# Reshaping a minibinder against a bacterial NERD domain protein

The target is a bacterial NERD domain-containing protein, possibly just one domain of it.

Target sequence: MTLDQHFQLWNTIGTWVAGAATVGAVILSLHLARRAERIRVLTAVGVRLVFAGDGTPAEEHVGFTIVNLGDRSVTINSIGWRVGKGKNARHSMQRLYGQYTAQYPKQLVHGEQATFMVSFLAQPSWPKEFATGFVQDLSQRNLRTLRALIHTSVGETIEVKPEENLLQRLREVGT

Starting binder, 63 residues: SNIYIIPYDEVAALAEEVWEKYKDSGDFEGFFRELKEKLMEVYGVIPGKALIEALKRRVEKNQ

Predicted structure:
Amino acid sequence: MTLDQHFQLWNTIGTWVAGAATVGAVILSLHLARRAERIRVLTAVGVRLVFAGDGTPAEEHVGFTIVNLGDRSVTINSIGWRVGKGKNARHSMQRLYGQYTAQYPKQLVHGEQATFMVSFLAQPSWPKEFATGFVQDLSQRNLRTLRALIHTSVGETIEVKPEENLLQRLREVGT
Amino acid sequence: SNIYIIPYDEVAALAEEVWEKYKDSGDFEGFFRELKEKLMEVYGVIPGKALIEALKRRVEKNQ
């Protein structure tokens, strides 16, 4: 191998290494940019006791708690429900009801929390009307398919499995 | 204008703990009296009738 062939080989290797590093840097940059655009939230859906500390009795609500853990702000546009699987799935929109509930739309910046609520006194008994009117099949198998759907401004819907305390209440009040 | 939000499962666990003392005698009146005292002491909560009925059904189911 001549001296010129060694020089050419080193230049070729350097070009490939630089090209690979450039492509790698672009891929990493795109991955980090997409990661930074992802929303991160902590969510909980379940039975909550709400009171004002003024001697009035505590009242039961379904609470939908969302905490924005990410750097990107997120707007909660609405909350809905899904029960069932596949083409047999049924959907509804949840109207909020309660003196202290957050309201849609609600923007959350980093570290902010909102709790959306439905009083059990809505319609005039939300758990009974929801169990019999929307869920209908109160078997454990069907109740395990129940999800709260949190609709956000970024086109992402967050599915939340309800806490067992809510599922148990629906079983208790259903016909 | 402060509000307080308590997870139901914490209240239910307290009710089950109190029920252990009364379950053998079946003394629901003593159970509810102590439960109301504990709810006020621990959480500052005055339970409504619907909550009391739900907690009664829960402890009865476990026995």
């Amino acid at each position: 191998m001549t001296l010129d062939q060694h020089f050419q080989l080193w230049n070729t290797i350097g070009t490939w290494v630089a090209g690979a590093a450039t492509v790698g840097a672009v891929i990493l940059s795109l991955h980090l940019a997409r990661r930074a655009e992802r929303i991160r939230v902590l969510t909980a859906v379940g039975v909550r006791l709400v009171f004002a500390g003024d001697g009035t009795p505590a009242e039961e609500h379904v609470g939908f708690t969302i905490v924005n853990l990410g750097d990107r702000s997120v707007t909660i546009n609405s909350i809905g429900w899904r029960v069932g699987k596949g083409k047999n799935a049924r959907h509804s929109m949840q109207r909020l009801y309660g003196q202290y509930t957050a309201q849609y739309p609600k923007q959350l910046v980093h570290g902010e929390q909102a709790t959306f609520m439905v009083s059990f006194l809505a319609q005039p008994s939300w758990p009974k009307e929801f169990a019999t009117g929307f869920v209908q099949d109160l078997s454990q198998r069907n109740l395990r398919t129940l999800r709260a759907l949190i609709h956000t401004s970024v086109g992402e819907t967050i599915e939340v499995k309800p806490e067992e305390n809510l599922l148990q209440r629906l079983r208790e009040v259903g016909t | 204008s402060n509000i307080y939000i308590i997870p139901y499962d914490e209240v239910a666990a307290l009710a089950e703990e109190v029920w252990e003392k009364y379950k053998d005698s079946g003394d629901f009146e003593g159970f509810f009296r102590e439960l109301k005292e504990k709810l006020m002491e621990v959480y500052g909560v005055i339970p409504g009738k619907a909550l009391i009925e739900a907690l009664k059904r829960r402890v009865e189911k476990n026995q």

The site centres on an exposed target strand, Val47 to Ala52, with Tyr100 and Met117 nearby and a helix bearing Asn165, Arg169 and Glu172 alongside. The binder lays its own strand against this edge: its Tyr4, Ile6 and Tyr8 make backbone hydrogen bonds to target Phe51, Leu49 and Val47, respectively.

All structures and binding outcomes here are computed, not measured. Each candidate makes one or more swaps in the parent, the best binder up to that point.

## 1. Ile3→Phe and Ile6→Leu

Together these swaps are predicted to improve binding. Ile3 rests against target Tyr100, whereas the larger Phe3 also reaches Val50 and Met117. Leu6 keeps the backbone bond to target Leu49 and the contact with Phe51. Fuller coverage of a hydrophobic patch may explain the gain, though neither swap is tested alone. Both carry forward.

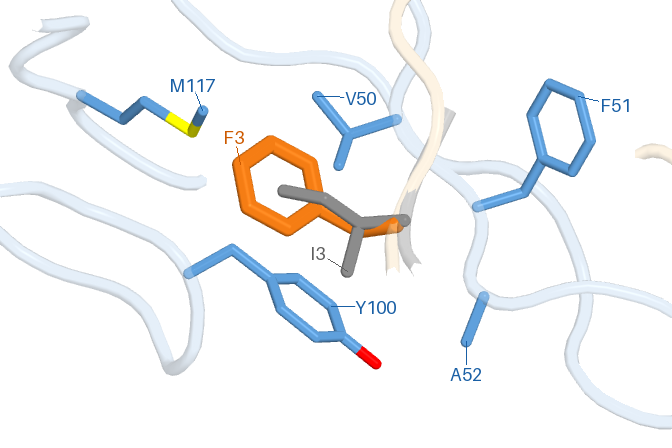
Ile3→Phe near target Val50, Tyr100 and Met117, with the old side chain gray, the new one orange and target residues blue. Dashes in these pictures mark polar contacts in a single prediction; the description keeps to bonds found in a majority of the models.

## 2. Val11→His and Lys61→Ile

The modelled complex is less tight than the parent's. Val11 sits against target Leu49, and Lys61 grazes target Glu172. The candidate cannot be placed reliably, so its contacts are unknown. A polar ring may suit the leucine poorly, or the lost positive charge may matter. The parent stays.

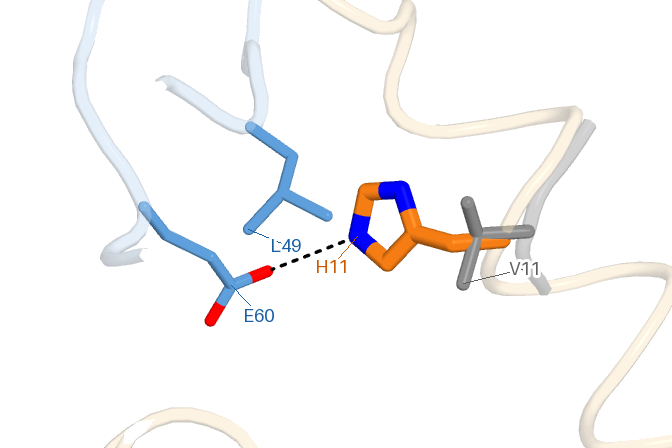
Val11→His beside target Leu49 and Glu60.

## 3. Tyr4→Leu and Leu51→Glu

With these swaps, predicted affinity falls sharply. In the parent, Tyr4 lies over target Phe51 and Ala52, while Leu51 meets target Leu49 and Glu60. No dependable pose emerges. A carboxylate between a hydrophobic residue and another acid is a plausible liability, but losing the ring could also contribute. Both swaps are dropped.

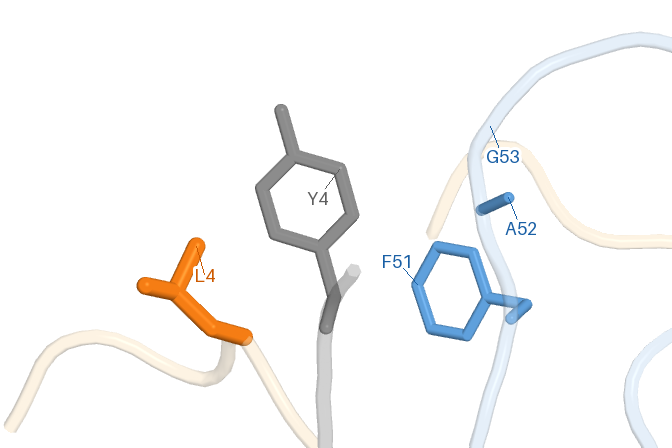
Tyr4→Leu near target Phe51, Ala52 and Gly53, with the variant laid onto the parent's pose.

## 4. Asp9→Asn

This variant is expected to bind less avidly than the parent. Asp9 hydrogen-bonds to target Asn165 but lies near the like-charged Glu163. An amide should remove that repulsion, yet the candidate's pose is uncertain. Perhaps the carboxylate is the better partner for Asn165. Asp9 stays.

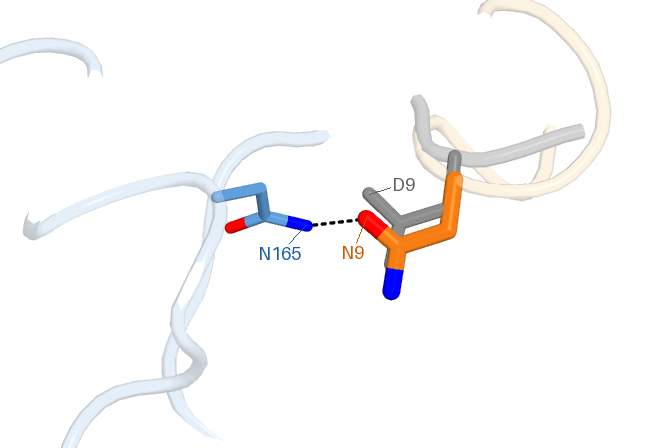
Asp9→Asn beside target Asn165.

## 5. Gly48→Tyr

This swap is predicted to weaken binding. Gly48, in a binder loop, makes a backbone hydrogen bond to target Ala58, and the tyrosine variant has no reliable pose. Glycine allows close approaches and backbone angles that a bulky residue may not. The parent is kept.

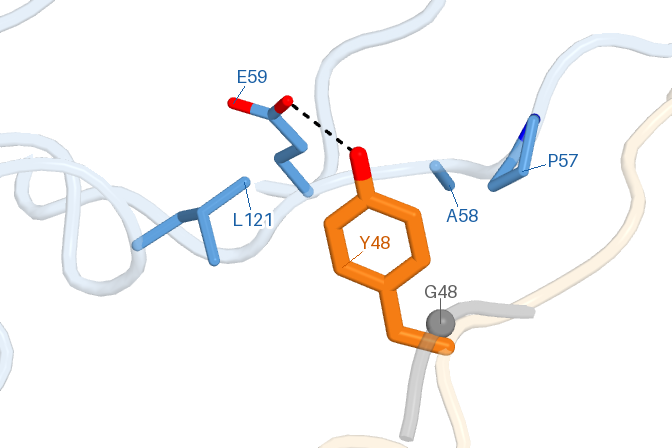
Gly48→Tyr near target Pro57, Ala58, Glu59 and Leu121.

## 6. Ser1→Leu and Ile5→Leu

The computed complex is much weaker than the parent's. Ser1 only brushes target Tyr100, but Ile5 nestles among target Arg48, Thr115 and Met117. The candidate's placement is unresolved. Isoleucine's β-branched shape favors strands and may fit here better than leucine, although the first swap could share responsibility. Neither is kept.

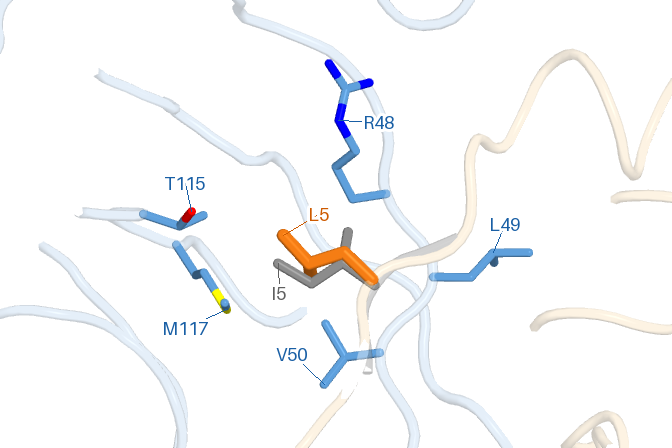
Ile5→Leu among target Arg48, Val50, Thr115 and Met117.

## 7. Tyr4→His

With histidine here, affinity is expected to increase. His4 retains the backbone bond and the contact with target Phe51, while giving up tyrosine's contact with Ala52. A smaller ring may sit more comfortably, but no new interaction explains the gain. This candidate becomes the parent.

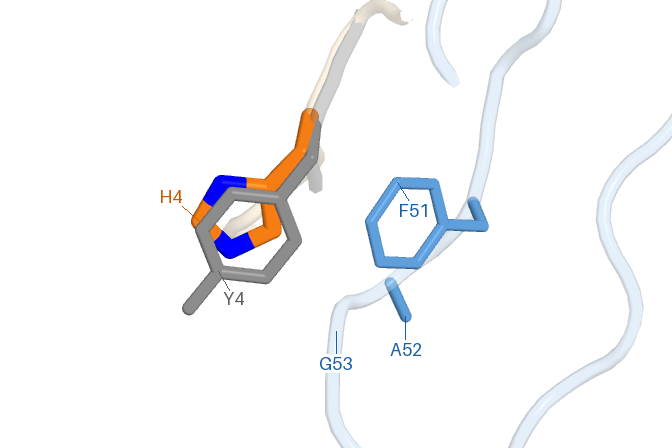
Tyr4→His beside target Phe51, Ala52 and Gly53.

## 8. Asp9→Leu and Gly48→Tyr

This variant is predicted to bind far less avidly than the parent. Leucine cannot reproduce Asp9's side-chain hydrogen bond to target Asn165, and tyrosine again replaces the glycine that pairs with target Ala58. With no trustworthy pose, their shares cannot be separated. Both are discarded.

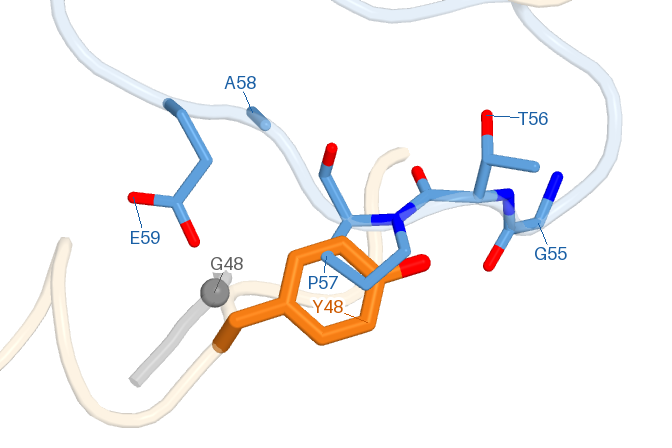
Gly48→Tyr near target Gly55 to Glu59, with the variant laid onto the parent's pose.

## 9. Leu14→Val

This swap is predicted to improve binding greatly. Neither residue, in the binder's first helix, makes steady contact with the target. Elsewhere, binder Pro7 gains contact with target Arg48 and binder Ile46 with Pro57, while binder Leu6 leaves target Phe51 and binder Leu51 leaves Glu60. The smaller side chain may let the binder settle differently. Val14 carries forward.

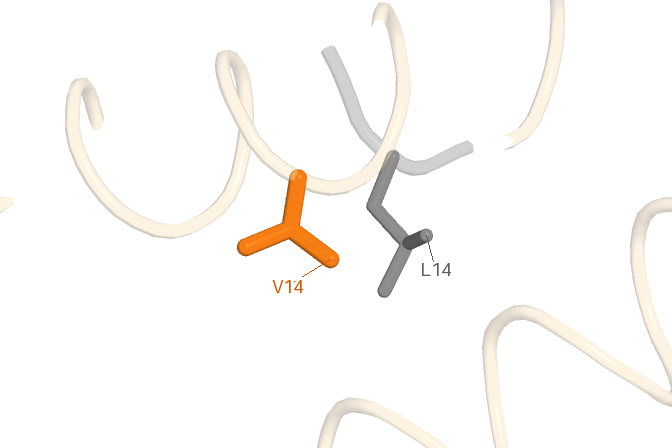
Leu14→Val, with no target residue close enough to draw.

## 10. Lys49→Arg

The modelled complex is much less tight than the parent's. The swap preserves charge, and neither side chain, in the binder's third helix, steadily touches the target. Binder Pro7 loses its contact with target Arg48, but that hardly explains so large an effect. Lys49 stays.

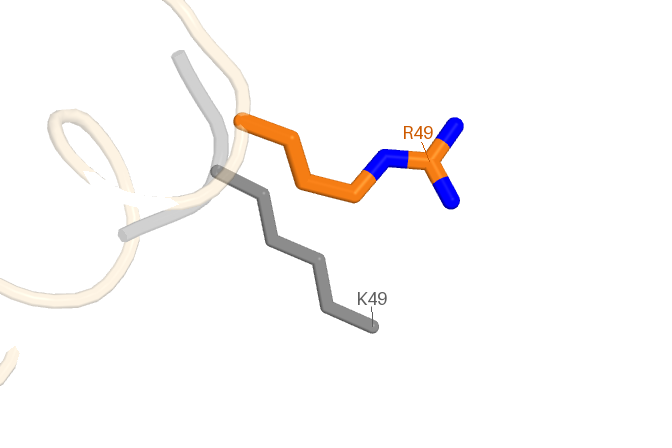
Lys49→Arg, with no target residue close enough to draw.

## 11. Phe3→Tyr

With tyrosine here, computed affinity stays about the same. In the current parent, Phe3 contacts target Tyr100, and Tyr3 touches Met117 as well. The patch seems to accept either ring, with no evident benefit from the hydroxyl. Phe3 is retained.

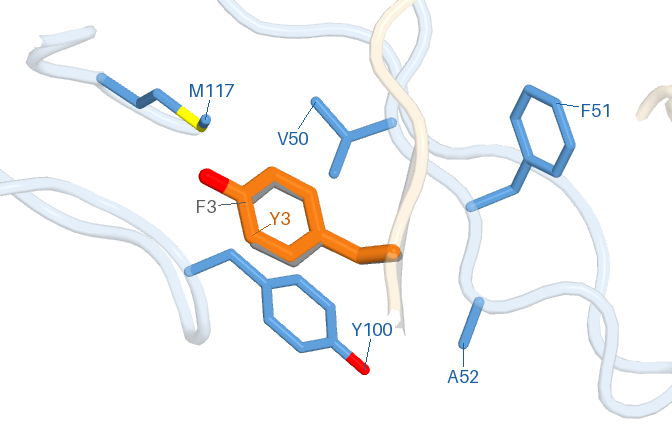
Phe3→Tyr near target Val50, Tyr100 and Met117.

## 12. Leu6→Glu, Ile46→Val and Leu51→Val

This variant is expected to bind far less avidly than the parent. Glu6 keeps the backbone bond, but its side chain lies against target Phe51 rather than Leu49, putting charge on a hydrophobic surface. Val46 loses isoleucine's hold on target Gly55, Pro57 and Ala58. Val51 still touches target Leu49 and adds Ala58. Either the new charge or the released loop could be costly, and the parent stays.

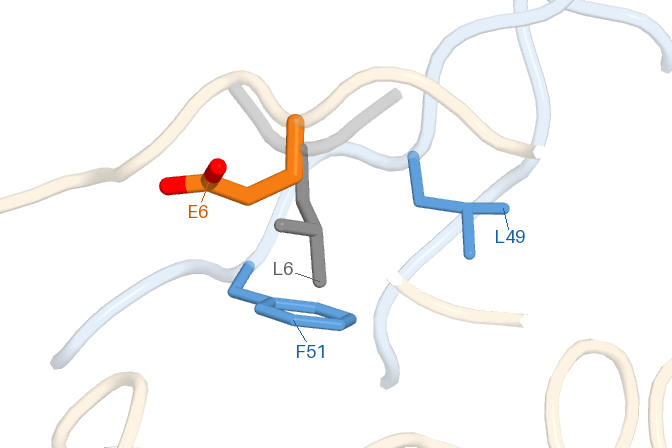
Leu6→Glu beside target Leu49 and Phe51.

## 13. Leu6→Ala, Tyr8→Trp and Arg57→Ala

These swaps are predicted to weaken binding greatly. Ala6 offers less hydrophobic surface and shifts from target Leu49 to Phe51. Trp8 keeps target Val47 but trades Asn165 for Leu49. Ala57 sheds both a salt bridge to target Glu172 and a repulsion from Arg169. Binder Lys61 takes over the bridge, but binder Ile46 loses its target loop contacts. No single cause is isolated, and none of the swaps is kept.

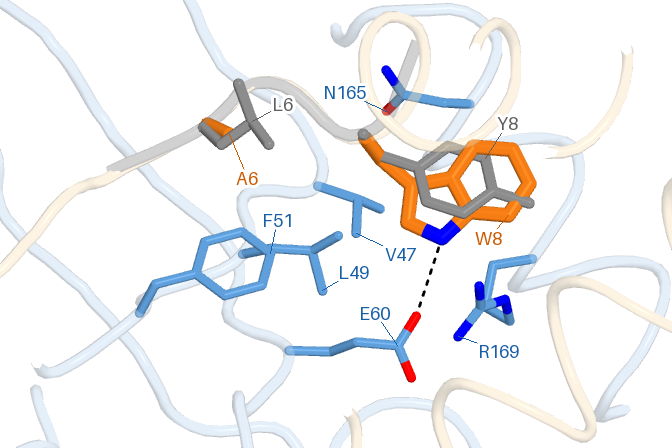
Tyr8→Trp and Leu6→Ala near target Val47, Leu49, Phe51 and Asn165.

## 14. Asn2→His and Val42→Ile

The computed complex is less tight than the parent's. Like asparagine, His2 only skims target Ala52 and Tyr100, and position 42 makes no steady contact either way. Despite some new contacts elsewhere, binder Tyr8 loses its backbone bond to target Val47 and binder Pro7 leaves Arg48, suggesting that one end of the strand pairing loosens. The parent stays.

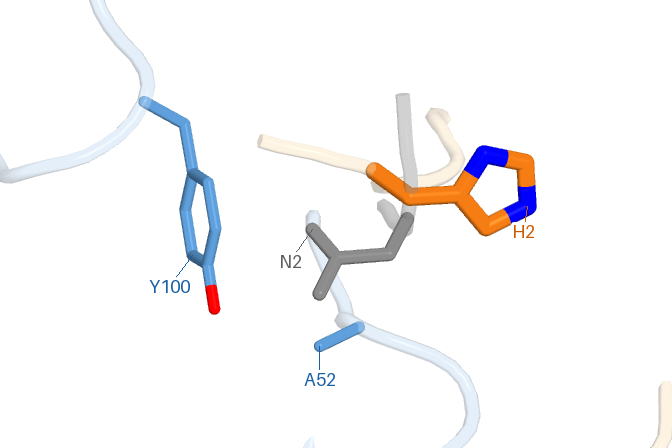
Asn2→His near target Ala52 and Tyr100.

## 15. Glu53→Met

With this swap, predicted affinity drops steeply. Neither residue, in the binder's third helix, steadily contacts the target. Binder Pro7 again leaves target Arg48, while binder Leu51 gains target Glu60 and binder Lys61 bridges to Glu172. These shifts do not clearly account for the loss. Glu53 stays.

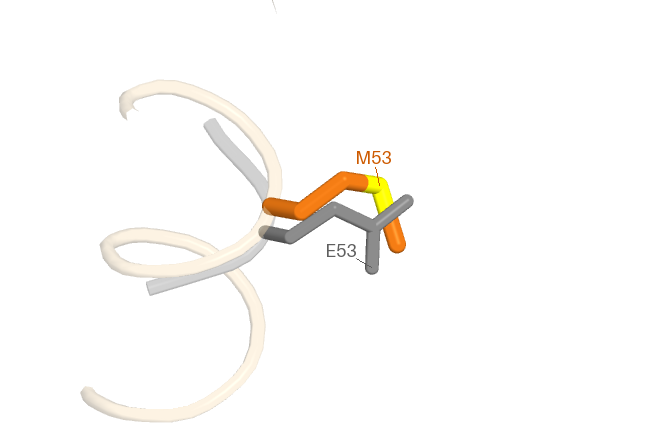
Glu53→Met, with no target residue close enough to draw.

## 16. Asn2→His, Ile52→Ala and Ala54→Lys

This variant is predicted to bind more avidly than the parent. His2 now forms a backbone bond with target Gly53, extending the pairing. Position 52 remains without steady contact, and Lys54 grazes target Glu60 where alanine grazed Arg169. Binder Tyr8 exchanges target Asn165 for Leu49 and Arg169, and binder Leu6 moves onto Phe51 as His4's ring leaves it. Since His2 also appears in a candidate modelled as weaker, the credit belongs to the combination. All three carry forward.

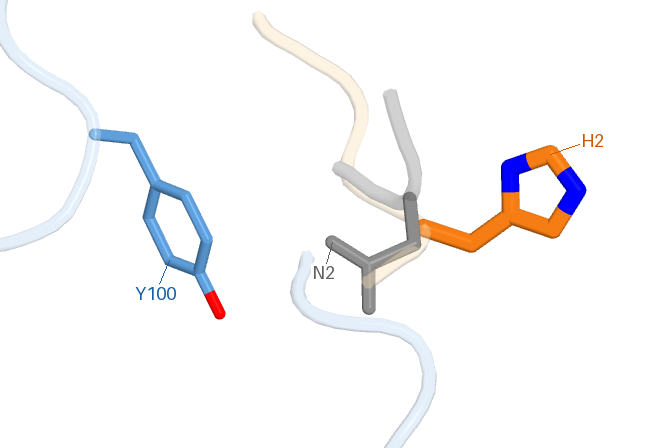
Asn2→His near target Tyr100.

## 17. Ile46→Val, Glu53→Met and Arg57→Glu

These swaps are predicted to make binding much worse. Val46 moves from the fringe of target Phe51 to Gly53. Positions 53 and 57, previously without steady contacts, approach the target loop, with Met53 against Thr56 and Pro57 and Glu57 brushing Pro57. Binder Pro7, Tyr8 and Val45 lose target Arg48, Arg169 and Phe51, respectively, suggesting a shifted pose. Met53 is a suspect, having fared badly alone. The parent stays.

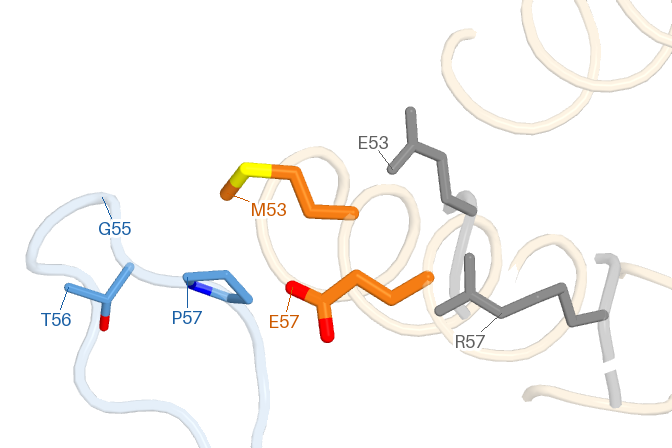
Glu53→Met and Arg57→Glu near target Gly55, Thr56 and Pro57, with the parent laid onto the new pose.

## 18. Glu10→Asn and Ile46→Val

The modelled complex is about as tight as the parent's. Position 10 has no steady target contact either way, and Val46, like isoleucine, only grazes target Phe51. Both positions appear peripheral in this pose. The parent is retained.

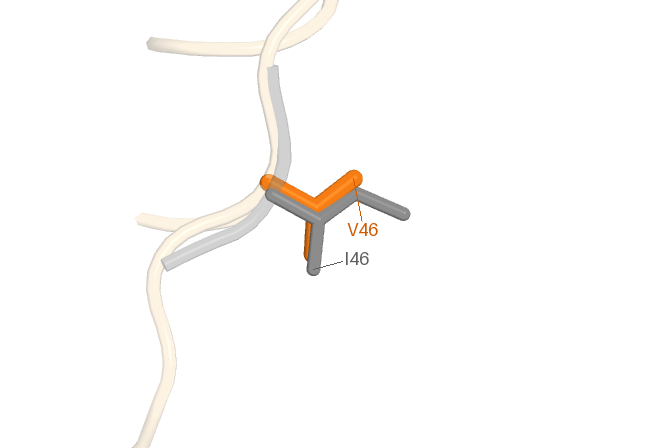
Ile46→Val, with no target residue close enough to draw.

## What the predictions favor

The best design is candidate 16, which has a confidently modelled interface and is predicted to bind far better than the start. It carries Asn2→His, Ile3→Phe, Tyr4→His, Ile6→Leu, Leu14→Val, Ile52→Ala and Ala54→Lys.

Final sequence: SHFHILPYDEVAAVAEEVWEKYKDSGDFEGFFRELKEKLMEVYGVIPGKALAEKLKRRVEKNQ

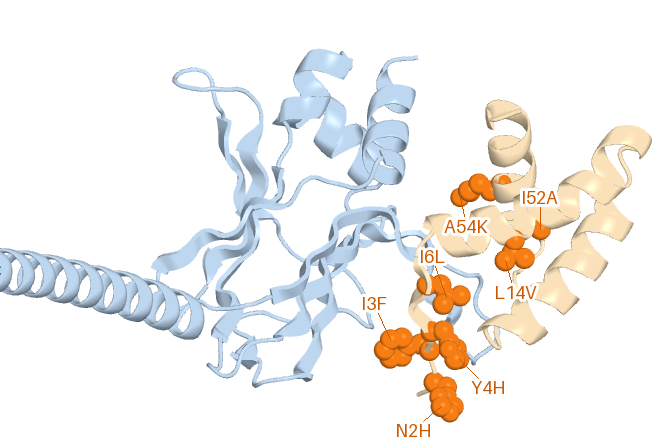
The whole final complex, with the target pale blue, the binder pale orange and side chains that differ from the start as orange spheres.

The predictions favor a binder strand whose positions 2, 4, 6 and 8 make backbone bonds to target Gly53, Phe51, Leu49 and Val47. Along it, they favor an aromatic ring at 3 against target Tyr100, histidine over tyrosine at 4, and isoleucine at 5 against target Arg48, Thr115 and Met117. Binder Pro7 also meets Arg48, a contact lost in several candidates predicted to be weaker.

Hydrophobic side chains at binder positions 6, 11, 45 and 51 cover target Leu49 and Phe51, assisted by Tyr8. The target helix takes polar partners: binder Asp9 for Asn165, and binder Arg58 and Lys61 for Glu172. Away from the interface, valine at binder position 14 is strongly preferred to leucine.

The predictions disfavor replacing binder Asp9, adding bulk at Gly48, and introducing Arg49 or Met53, even though the parent residues at those last two positions make no steady target contact. On evidence from combined swaps only, they also argue against charged or polar side chains at binder positions 6, 11 and 51, where the target presents its hydrophobic face.